# Antibody variants against the polo-box domain of human PLK1

Target, from the polo-box domain of human serine/threonine-protein kinase PLK1: YLRTWFRTRSAIILHLSNGSVQINFFQDHTKLILCPLMAAVTYIDEKRDFRTYRLSLLEEYGCCKELASRLRYARTMVDKLLS

Starting antibody Fv, numbered sequentially along each chain: VH: EVQLVESGGGLVQPGGSLRLSCAASGFTISTYDMNWVRQAPGKGLEWVGEIKNAYSGSTTHYAESVKGRFTISRDDSKNSLYLQMNSLKTEDTAVYYCARDPRYSASTGELYDNSDPWGQGTTVTVSS VL: DIVMTQTPLSLSVTPGQPASISCKSSQSVVNDLGNTYLNWVLQKPGQSPQRLIYEVSNRFSGVPDRFSGSGSGTDFTLKISRVEAEDVGVYYCMQDLRNYTFGQGTKLEIK

Predicted complex (target, then binder):
């Protein structure tokens, strides 16, 4: 279930009842799903293909600049949800 | 050690074809975005094209000057990048480099990798 | 395509003096999330290119702190606070927001 949501100029942020956060980016129609229970991130590209990454692997090996940009944005958005 | 080694350059006539190879070692090539960059004699750097990492669907993009003539591919089992060059022109004469895009920290967005490999280049000469 | 225009195209500097290179892009190099994809690359004589700066102002590992980048939007600058003999080469700005493009290059020489 949807607990709360807000939008920015660039995205809509959905906070779900299971603790997950979904971010839908307006310009390129990509999405991030942050799952704290699984310690994982799912990235859905504009072709609706998705990849799931463990956070530990992203921290150990890094990521491409586009994913890093979105993850940094997502962190800022999560901080706004918790404040 | 992280390395890129280009090969396959040579002399070819206008209208001909040539296939360049770039062998990667010390990292898994499919997890990075990869680029071809060329430099004509006495000239500056010119981006040729890219192949995105496998997680971004391995999509390719090309400079307008080579679109429709050049094809980038990757063979993950050989950890290698390729540039197929068709309908070659004298303007394609250059040293061709393969280069790996950097990776970034998921938490900070700062540079993750300490290395930024470019190959040593392979020379393509298109001449009658 | 986003065109990158550098000035000057050639620069002759006395060792120990500062140097400054300007780069202008024909379009914004900022993505929709506020990241500015402007980079600087150096090619020393007889060598392969090497990256110096990413995202305007961040140095790659091993790049001395005398190199600094700045700018925003479409106007960017690379500065070398005190030029050394090892800094000789051709400097390129490069955008990697969309179908990477390089500037024409700026040749730095010691006089």
């Amino acid at each position: 279930y949807l607990r709360t949501w807000f939008r920015t100029r660039s995205a809509i942020i959905l906070h779900l009842s299971n603790g997950s956060v979904q971010i839908n980016f307006f310009q390129d129609h990509t999405k991030l799903i942050l799952c704290p229970l699984m310690a994982a991130v799912t990235y859905i590209d504009e072709k609706r293909d998705f990849r799931t990454y463990r956070l530990s692997l992203l921290e150990e090996y890094g990521c491409c600049k586009e994913l890093a940009s979105r993850l940094r944005y997502a962190r800022t958005m999560v901080d706004k949800l918790l404040s | 050690e992280v390395q890129l080694v280009e090969s396959g350059g040579g002399l070819v006539q206008p209208g001909g074809s040539l296939r360049l190879s770039c062998a990667a070692s010390g990292f898994t090539i499919s997890t990075y975005d990869m680029n071809w960059v060329r430099q004509a004699p006495g000239k500056g750097l010119e981006w040729v094209g890219e192949i995105k990492n496998a997680y971004s669907g391995s999509t390719t993009h090309y400079a307008e000057s080579v679109k429709g003539r050049f094809t980038i591919s990757r063979d993950d089992s050989k950890n290698s990048l390729y540039l197929q060059m068709n309908s070659l022109k004298t303007e394609d004469t250059a040293v061709y480099y393969c280069a790996r895009d950097p990776r970034y920290s998921a938490s900070t967005g700062e540079l993750y990798d300490n290395s930024d490999p470019w190959g040593q280049g392979t020379t393509v000469t298109v001449s009658s | 395509d986003i065109v990158m225009t550098q000035t000057p195209l050639s620069l002759s500097v006395t060792p120990g003096q500062p140097a400054s290179i300007s780069c202008k892009s024909s379009q914004s190099v900022v993505n929709d999330l506020g990241n500015t994809y402007l980079n600087w690359v150096l090619q020393k004589p007889g060598q392969s290119p090497q990256r110096l700066i990413y995202e305007v102002s961040n140095r790659f590992s091993g790049v001395p702190d005398r190199f600094s980048g700045s700018g925003s939007g479409t106007d960017f600058t690379l500065k070398i606070s005190r030029v050394e003999a090892e800094d000789v080469g051709v400097y390129y700005c490069m955008q990697d927001l969309r179908n990477y493009t390089f500037g024409q290059g700026t040749k730095l020489e010691i006089k």

All structures and binding changes described here were predicted by computation, not measured.

## Design 1

Heavy-chain tyrosine 112 to asparagine was paired with light-chain asparagine 35 to tryptophan. Tyr112 had lain against target Glu60, Tyr61 and Gly62, and Asn35 had hydrogen-bonded to target Ser69.

Predicted binding barely moved, so the starting antibody remained the parent sequence. Asn112 hydrogen-bonded to the target backbone, and Trp35 spread over target Ala68, Ser69 and Arg72. Light-chain Asp96, however, lost its bonds to target Lys65 as heavy-chain Asp101 gained a salt bridge there, so gains and losses may have cancelled.

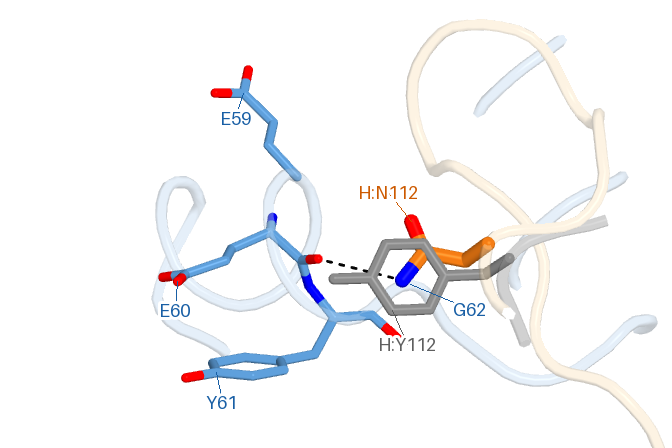
Heavy-chain tyrosine 112 to asparagine, with the old side chain gray, the new one orange and target Glu59 through Gly62 blue. In every panel, a dashed line is a polar contact in that particular model; the text goes by what most predictions agree on, which may be fewer bonds.

## Design 2

The mutations were heavy-chain serine 56 to valine, heavy-chain arginine 103 to serine and light-chain tyrosine 100 to glutamine. On the target, Ser56 had grazed Cys64, Arg103 had lain along Tyr61 through Cys63, and Tyr100 had hydrogen-bonded to Lys65.

The set was predicted to leave binding about the same and was not kept. Val56 reached target Tyr43, while Gln100 made no lasting contact. Ser103 still hydrogen-bonded to the target backbone, perhaps covering part of the arginine's role.

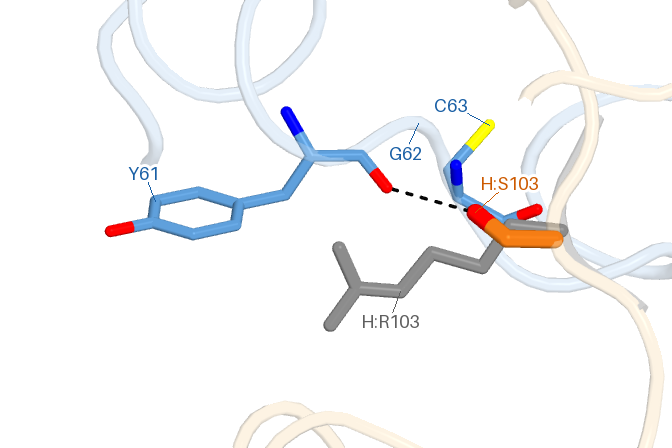
Heavy-chain arginine 103 to serine, beside target Tyr61, Gly62 and Cys63.

## Design 3

Heavy-chain tyrosine 104 to glutamate came with light-chain asparagine 35 to valine. Tyr104 had rested against target Lys65 and Ala68, its backbone hydrogen-bonded to that of target Cys63. Asn35 had bonded to target Ser69.

The pair was predicted to impair binding severely and was dropped. The antibody could not be placed reliably on the target, so no new contacts could be read. Replacing a packed aromatic ring with a charge that is costly to bury was one plausible cause.

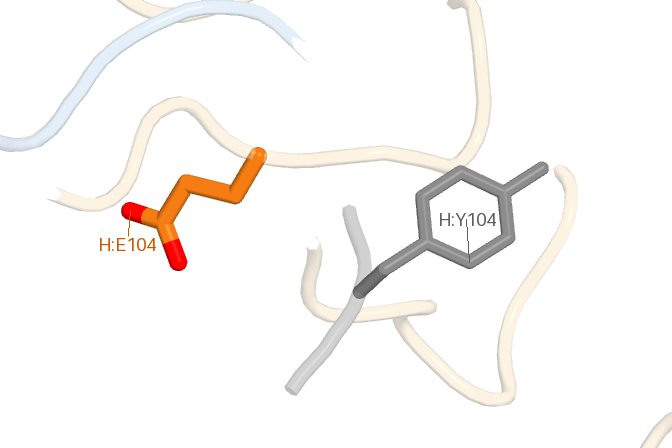
Heavy-chain tyrosine 104 to glutamate, with the parent antibody overlaid on the new pose.

## Design 4

This design combined heavy-chain tyrosine 55 to aspartate, light-chain asparagine 35 to valine and light-chain tyrosine 100 to lysine. The old residues had contacted target Tyr53, Ser69 and Lys65, respectively.

Together they were predicted to improve binding, and all three entered the parent sequence. Asp55 and Val35 stayed against target Tyr53 and Ser69, while Lys100 put a positive charge near target Lys65, normally a penalty. These contacts did not readily explain the gain, though aspartate may have suited nearby target Arg51. The tolerance of Val35 here suggested that heavy-chain Glu104 had been the problem in design 3.

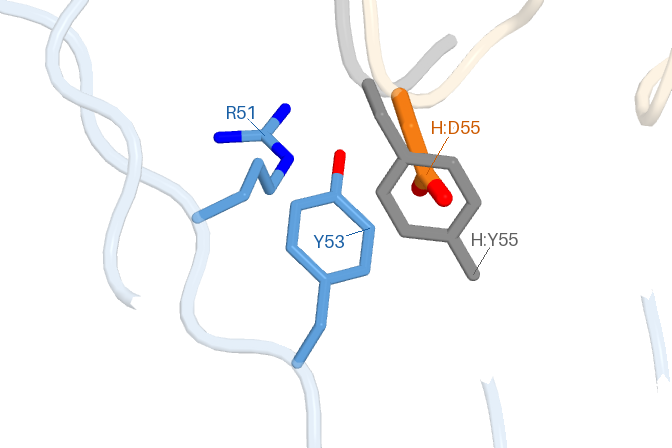
Heavy-chain tyrosine 55 to aspartate, near target Arg51 and Tyr53.

## Design 5

Heavy-chain aspartate 55 to valine and threonine 59 to alanine joined light-chain aspartate 32 to glutamate. On the target, Asp55 had touched Tyr53, Thr59 had brushed Lys47, and Asp32 had contacted Ser10 and Gln27.

The prediction was impaired binding, and the parent sequence stood. Val55 added contacts with target Arg51 and Tyr61, whereas Ala59 had no stable partner. The longer Glu32 formed a salt bridge with target Arg70 but also approached target Asp28. That repulsion, or losing the negative charge at heavy-chain position 55, may have outweighed the additions.

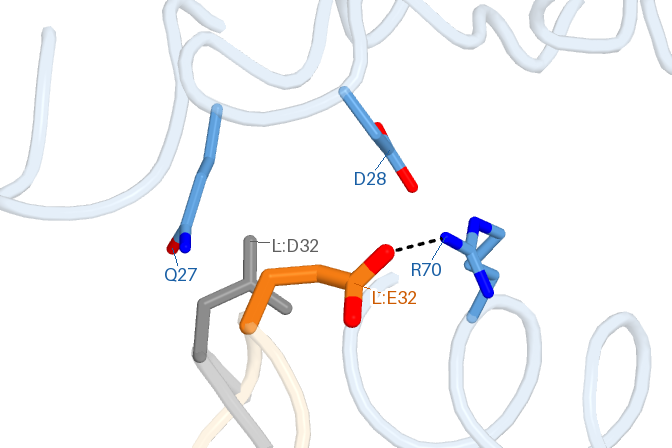
Light-chain aspartate 32 to glutamate, among target Gln27, Asp28 and Arg70.

## Design 6

Heavy-chain glycine 109 to threonine accompanied light-chain leucine 33 to phenylalanine. Gly109 had skimmed target Arg72, and Leu33 had nestled among target Phe25, Arg70 and Tyr73.

These mutations were predicted to impair binding greatly, and neither was kept. Both residues retained their partners, but neighbouring contacts shifted, and heavy-chain Ser107 lost its backbone hydrogen bond to target Arg75. Phenylalanine may have been too bulky, or threonine may have restricted a loop that needed glycine's flexibility.

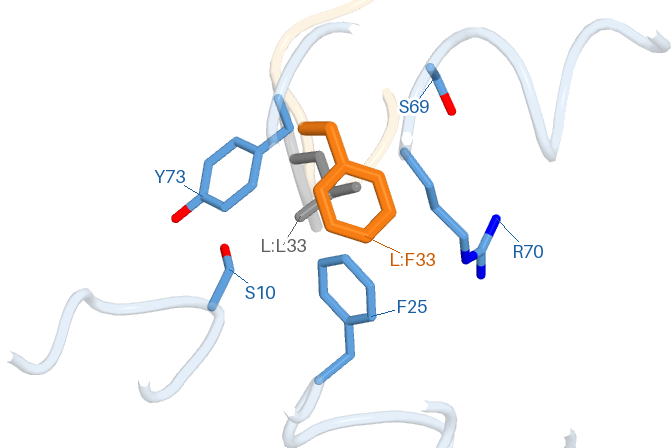
Light-chain leucine 33 to phenylalanine, with target Phe25, Arg70 and Tyr73.

## Design 7

Heavy-chain alanine 106 to phenylalanine and tyrosine 112 to glutamate were combined with light-chain aspartate 32 to threonine. On the target, Ala106 had touched Leu58, Tyr112 had covered Glu60 through Gly62, and Asp32 had met Ser10 and Gln27.

Predicted to impair binding, this design was set aside. Phe106 reached target Leu55, Leu58 and Leu71, and Thr32 hydrogen-bonded to target Asp28, but Glu112 kept only faint contact. An acid near target Glu59 and Glu60 may have cost more than the extra hydrophobic packing returned.

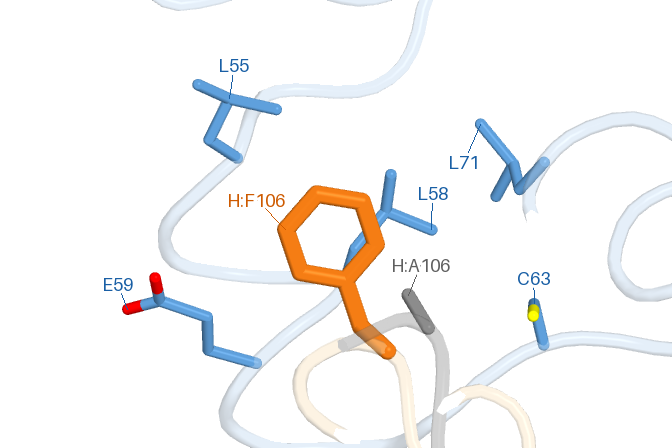
Heavy-chain alanine 106 to phenylalanine, facing target Leu55, Leu58, Glu59 and Leu71.

## Design 8

The mutations were heavy-chain arginine 103 to glutamine, heavy-chain tyrosine 112 to serine and light-chain valine 35 to glutamine. Arg103 and Tyr112 had hydrogen-bonded to the target backbone from Glu60 to Gly62, and Val35 had rested on target Ser69.

This combination was predicted to impair binding and was discarded. Gln35 gained hydrogen bonds to target Ser69, but Gln103 lost the arginine's, and Ser112 bonded to the backbone of target Tyr61 without replacing the ring's packing. A looser hold on that target loop was the likely cost.

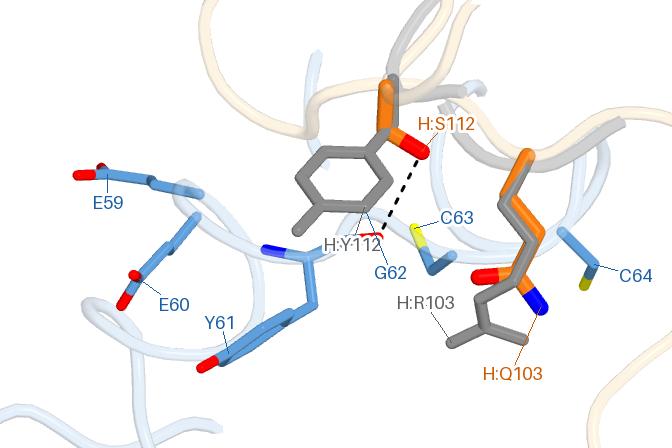
Heavy-chain arginine 103 to glutamine and tyrosine 112 to serine, along target Glu59 through Cys64.

## Design 9

Heavy-chain asparagine 53 to glutamate was paired with heavy-chain glutamate 110 to arginine. Asn53 had only brushed target Cys64, and Glu110 had no consistent partner.

Binding was predicted to hold steady, and the parent sequence stayed. Neither replacement engaged the target any further, which probably explained why the altered charges mattered little.

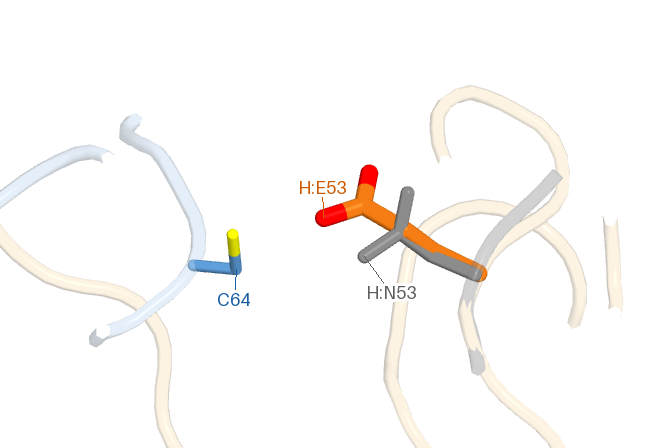
Heavy-chain asparagine 53 to glutamate, near target Cys64.

## Design 10

Three heavy-chain mutations came together: alanine 54 to isoleucine, tyrosine 112 to leucine and asparagine 114 to lysine. Only Tyr112 had made lasting contact, with target Glu60 through Gly62.

No clear change in binding was predicted, and none was carried forward. Ile54 grazed target Arg51, Leu112 lightly touched the tyrosine's former partners, and Lys114 stayed clear. The tyrosine thus seemed replaceable, at least in this combination.

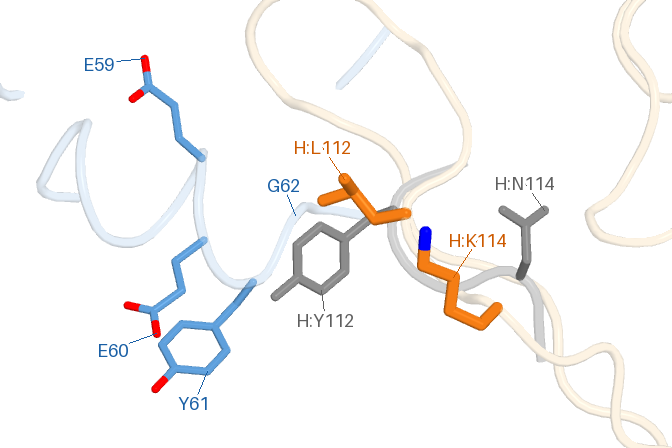
Heavy-chain tyrosine 112 to leucine and asparagine 114 to lysine, with target Glu59 through Gly62.

## Design 11

Here heavy-chain tyrosine 112 to leucine came with heavy-chain serine 105 to isoleucine. Tyr112 had covered target Glu60 through Gly62, while Ser105 had lacked a regular partner.

The pair was predicted to improve binding and joined the parent sequence. Ile105 leaned on target Glu59, and Leu112 on target Tyr61 and Gly62. Heavy-chain Ala106 also met target Leu71, and the heavy-chain Ser107 backbone bonded to target Glu59. Comparison with design 10 suggested that isoleucine helped seat this loop through added packing, although it was never tested alone.

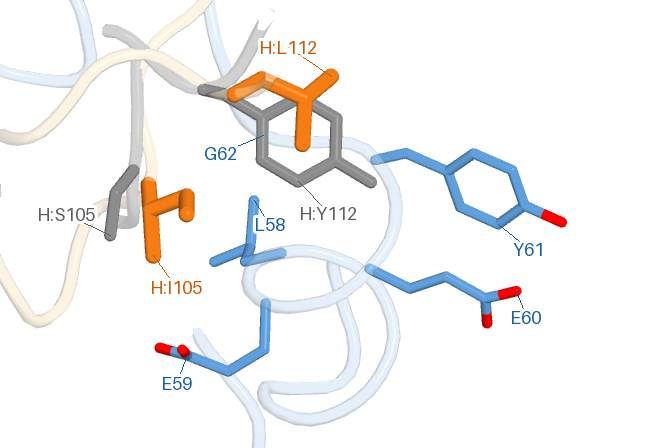
Heavy-chain tyrosine 112 to leucine and serine 105 to isoleucine, beside target Leu58 through Gly62.

## Design 12

The heavy-chain mutations were threonine 31 to serine, alanine 54 to lysine and leucine 111 to valine. None of the old residues had consistently touched the target.

Predicted binding was essentially unchanged, so the parent sequence was retained. Lys54 just reached target Arg51, and the other two remained out of contact, presumably too peripheral to matter much.

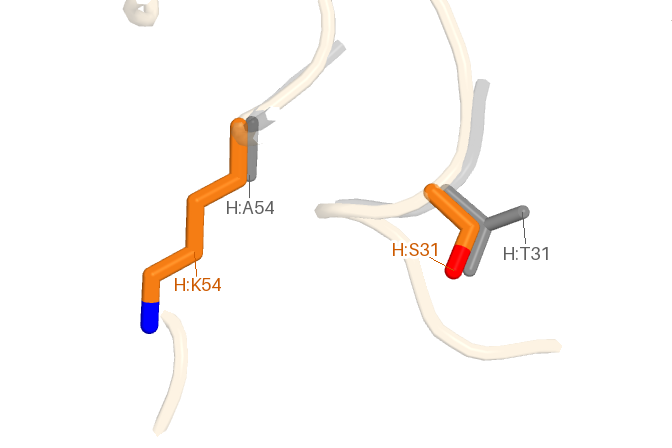
Heavy-chain alanine 54 to lysine and threonine 31 to serine.

## Design 13

Heavy-chain asparagine 53 to glutamate and alanine 54 to lysine were tried together. Asn53 had grazed target Cys64, and Ala54 had no firm contact.

The pair was predicted to have little effect on binding and was not adopted. Neither found a new partner. Light-chain Asp96 lost its salt bridge to target Lys65, hinting that this bond was not decisive by itself.

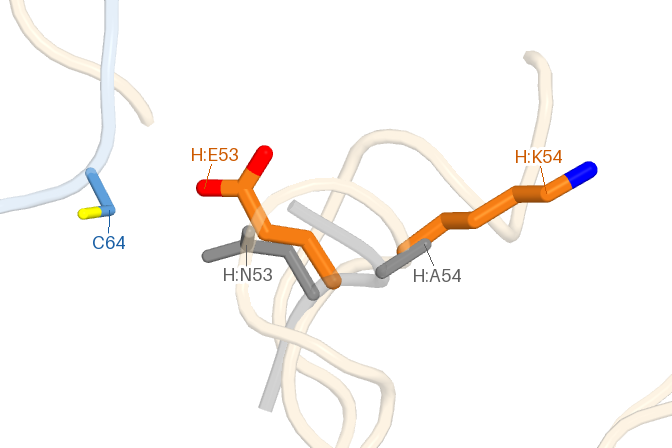
Heavy-chain asparagine 53 to glutamate and alanine 54 to lysine, near target Cys64.

## Design 14

This design carried heavy-chain threonine 31 to serine, glutamate 110 to arginine and asparagine 114 to lysine, all at positions without sustained target contact.

The mutations were predicted neither to improve nor to impair binding, leaving the parent sequence in place. The new residues also stayed off the target, so positive charge away from the contact surface appeared to offer little.

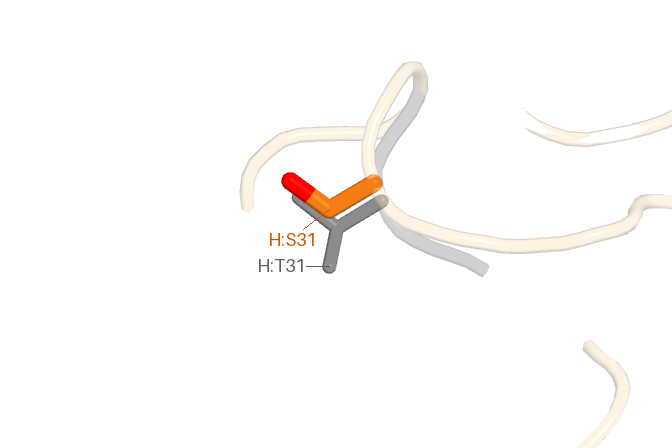
Heavy-chain threonine 31 to serine.

## Design 15

Heavy-chain threonine 31 to serine and glutamate 110 to arginine were joined by heavy-chain threonine 108 to lysine. None of the three old residues had a stable target partner.

This set was predicted to improve binding slightly and was kept. Lys108 lightly touched target Glu59, heavy-chain Asp55 hydrogen-bonded to target Tyr53, and heavy-chain Ala106 met target Ala68. Because the other two mutations had appeared in neutral designs, weak attraction between the lysine and glutamate was a plausible, unproven explanation.

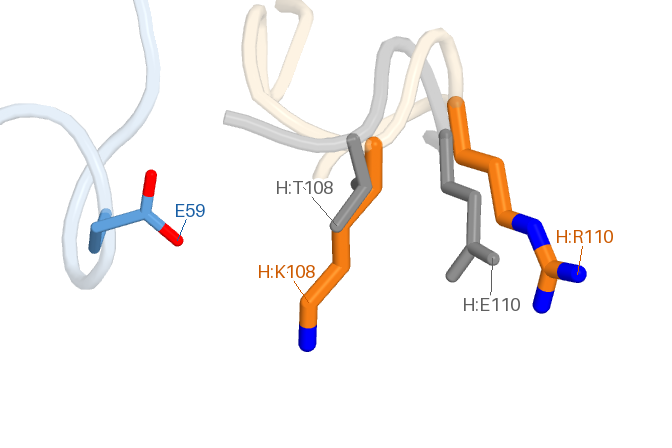
Heavy-chain threonine 108 to lysine and glutamate 110 to arginine, with target Glu59.

## The resulting antibody and the target's preferences

Design 15, carrying the mutations of designs 4, 11 and 15, was the best overall and was predicted to bind far better than the starting antibody.

Final sequence: VH: EVQLVESGGGLVQPGGSLRLSCAASGFTISSYDMNWVRQAPGKGLEWVGEIKNADSGSTTHYAESVKGRFTISRDDSKNSLYLQMNSLKTEDTAVYYCARDPRYIASKGRLLDNSDPWGQGTTVTVSS VL: DIVMTQTPLSLSVTPGQPASISCKSSQSVVNDLGVTYLNWVLQKPGQSPQRLIYEVSNRFSGVPDRFSGSGSGTDFTLKISRVEAEDVGVYYCMQDLRNKTFGQGTKLEIK

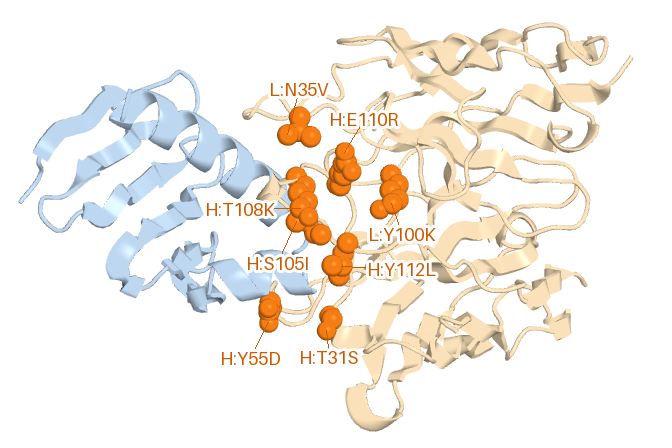
The final complex, with the target pale blue, the antibody pale orange and side chains that differ from the start as orange spheres.

The predictions favored a heavy-chain loop fitted closely to target Glu59 through Leu71. Arg103 supplied hydrogen bonds to the target backbone, and aromatic Tyr104 lay against target Lys65 and Ala68. Nonpolar Ile105, Ala106 and Leu112 added packing, while Ser107 and Lys108 offered polar partners to target Glu59. Elsewhere, opposite charges paired heavy-chain Lys52 with target Glu66 and, in the final complex, heavy-chain Asp55 with target Arg51.

On the light-chain side, the favored design held Leu33 against target Phe25, Arg70 and Tyr73, compact Val35 on target Ser69, and short Asp32 beside target Gln27. Light-chain Glu55 and Asp96 formed salt bridges with target Arg72 and Lys65, although neither was varied.

The cautions all came from combined mutations, so each remained an inference. The predictions disfavored acids at heavy-chain positions 104 and 112, shrinking heavy-chain residues 103 and 112 together, and enlarging light-chain Leu33 alongside heavy-chain Gly109. Extra contacts alone were a poor guide: the predictions favored modest nonpolar packing and complementary charges that preserved the hold on the target backbone from Tyr61 to Cys63.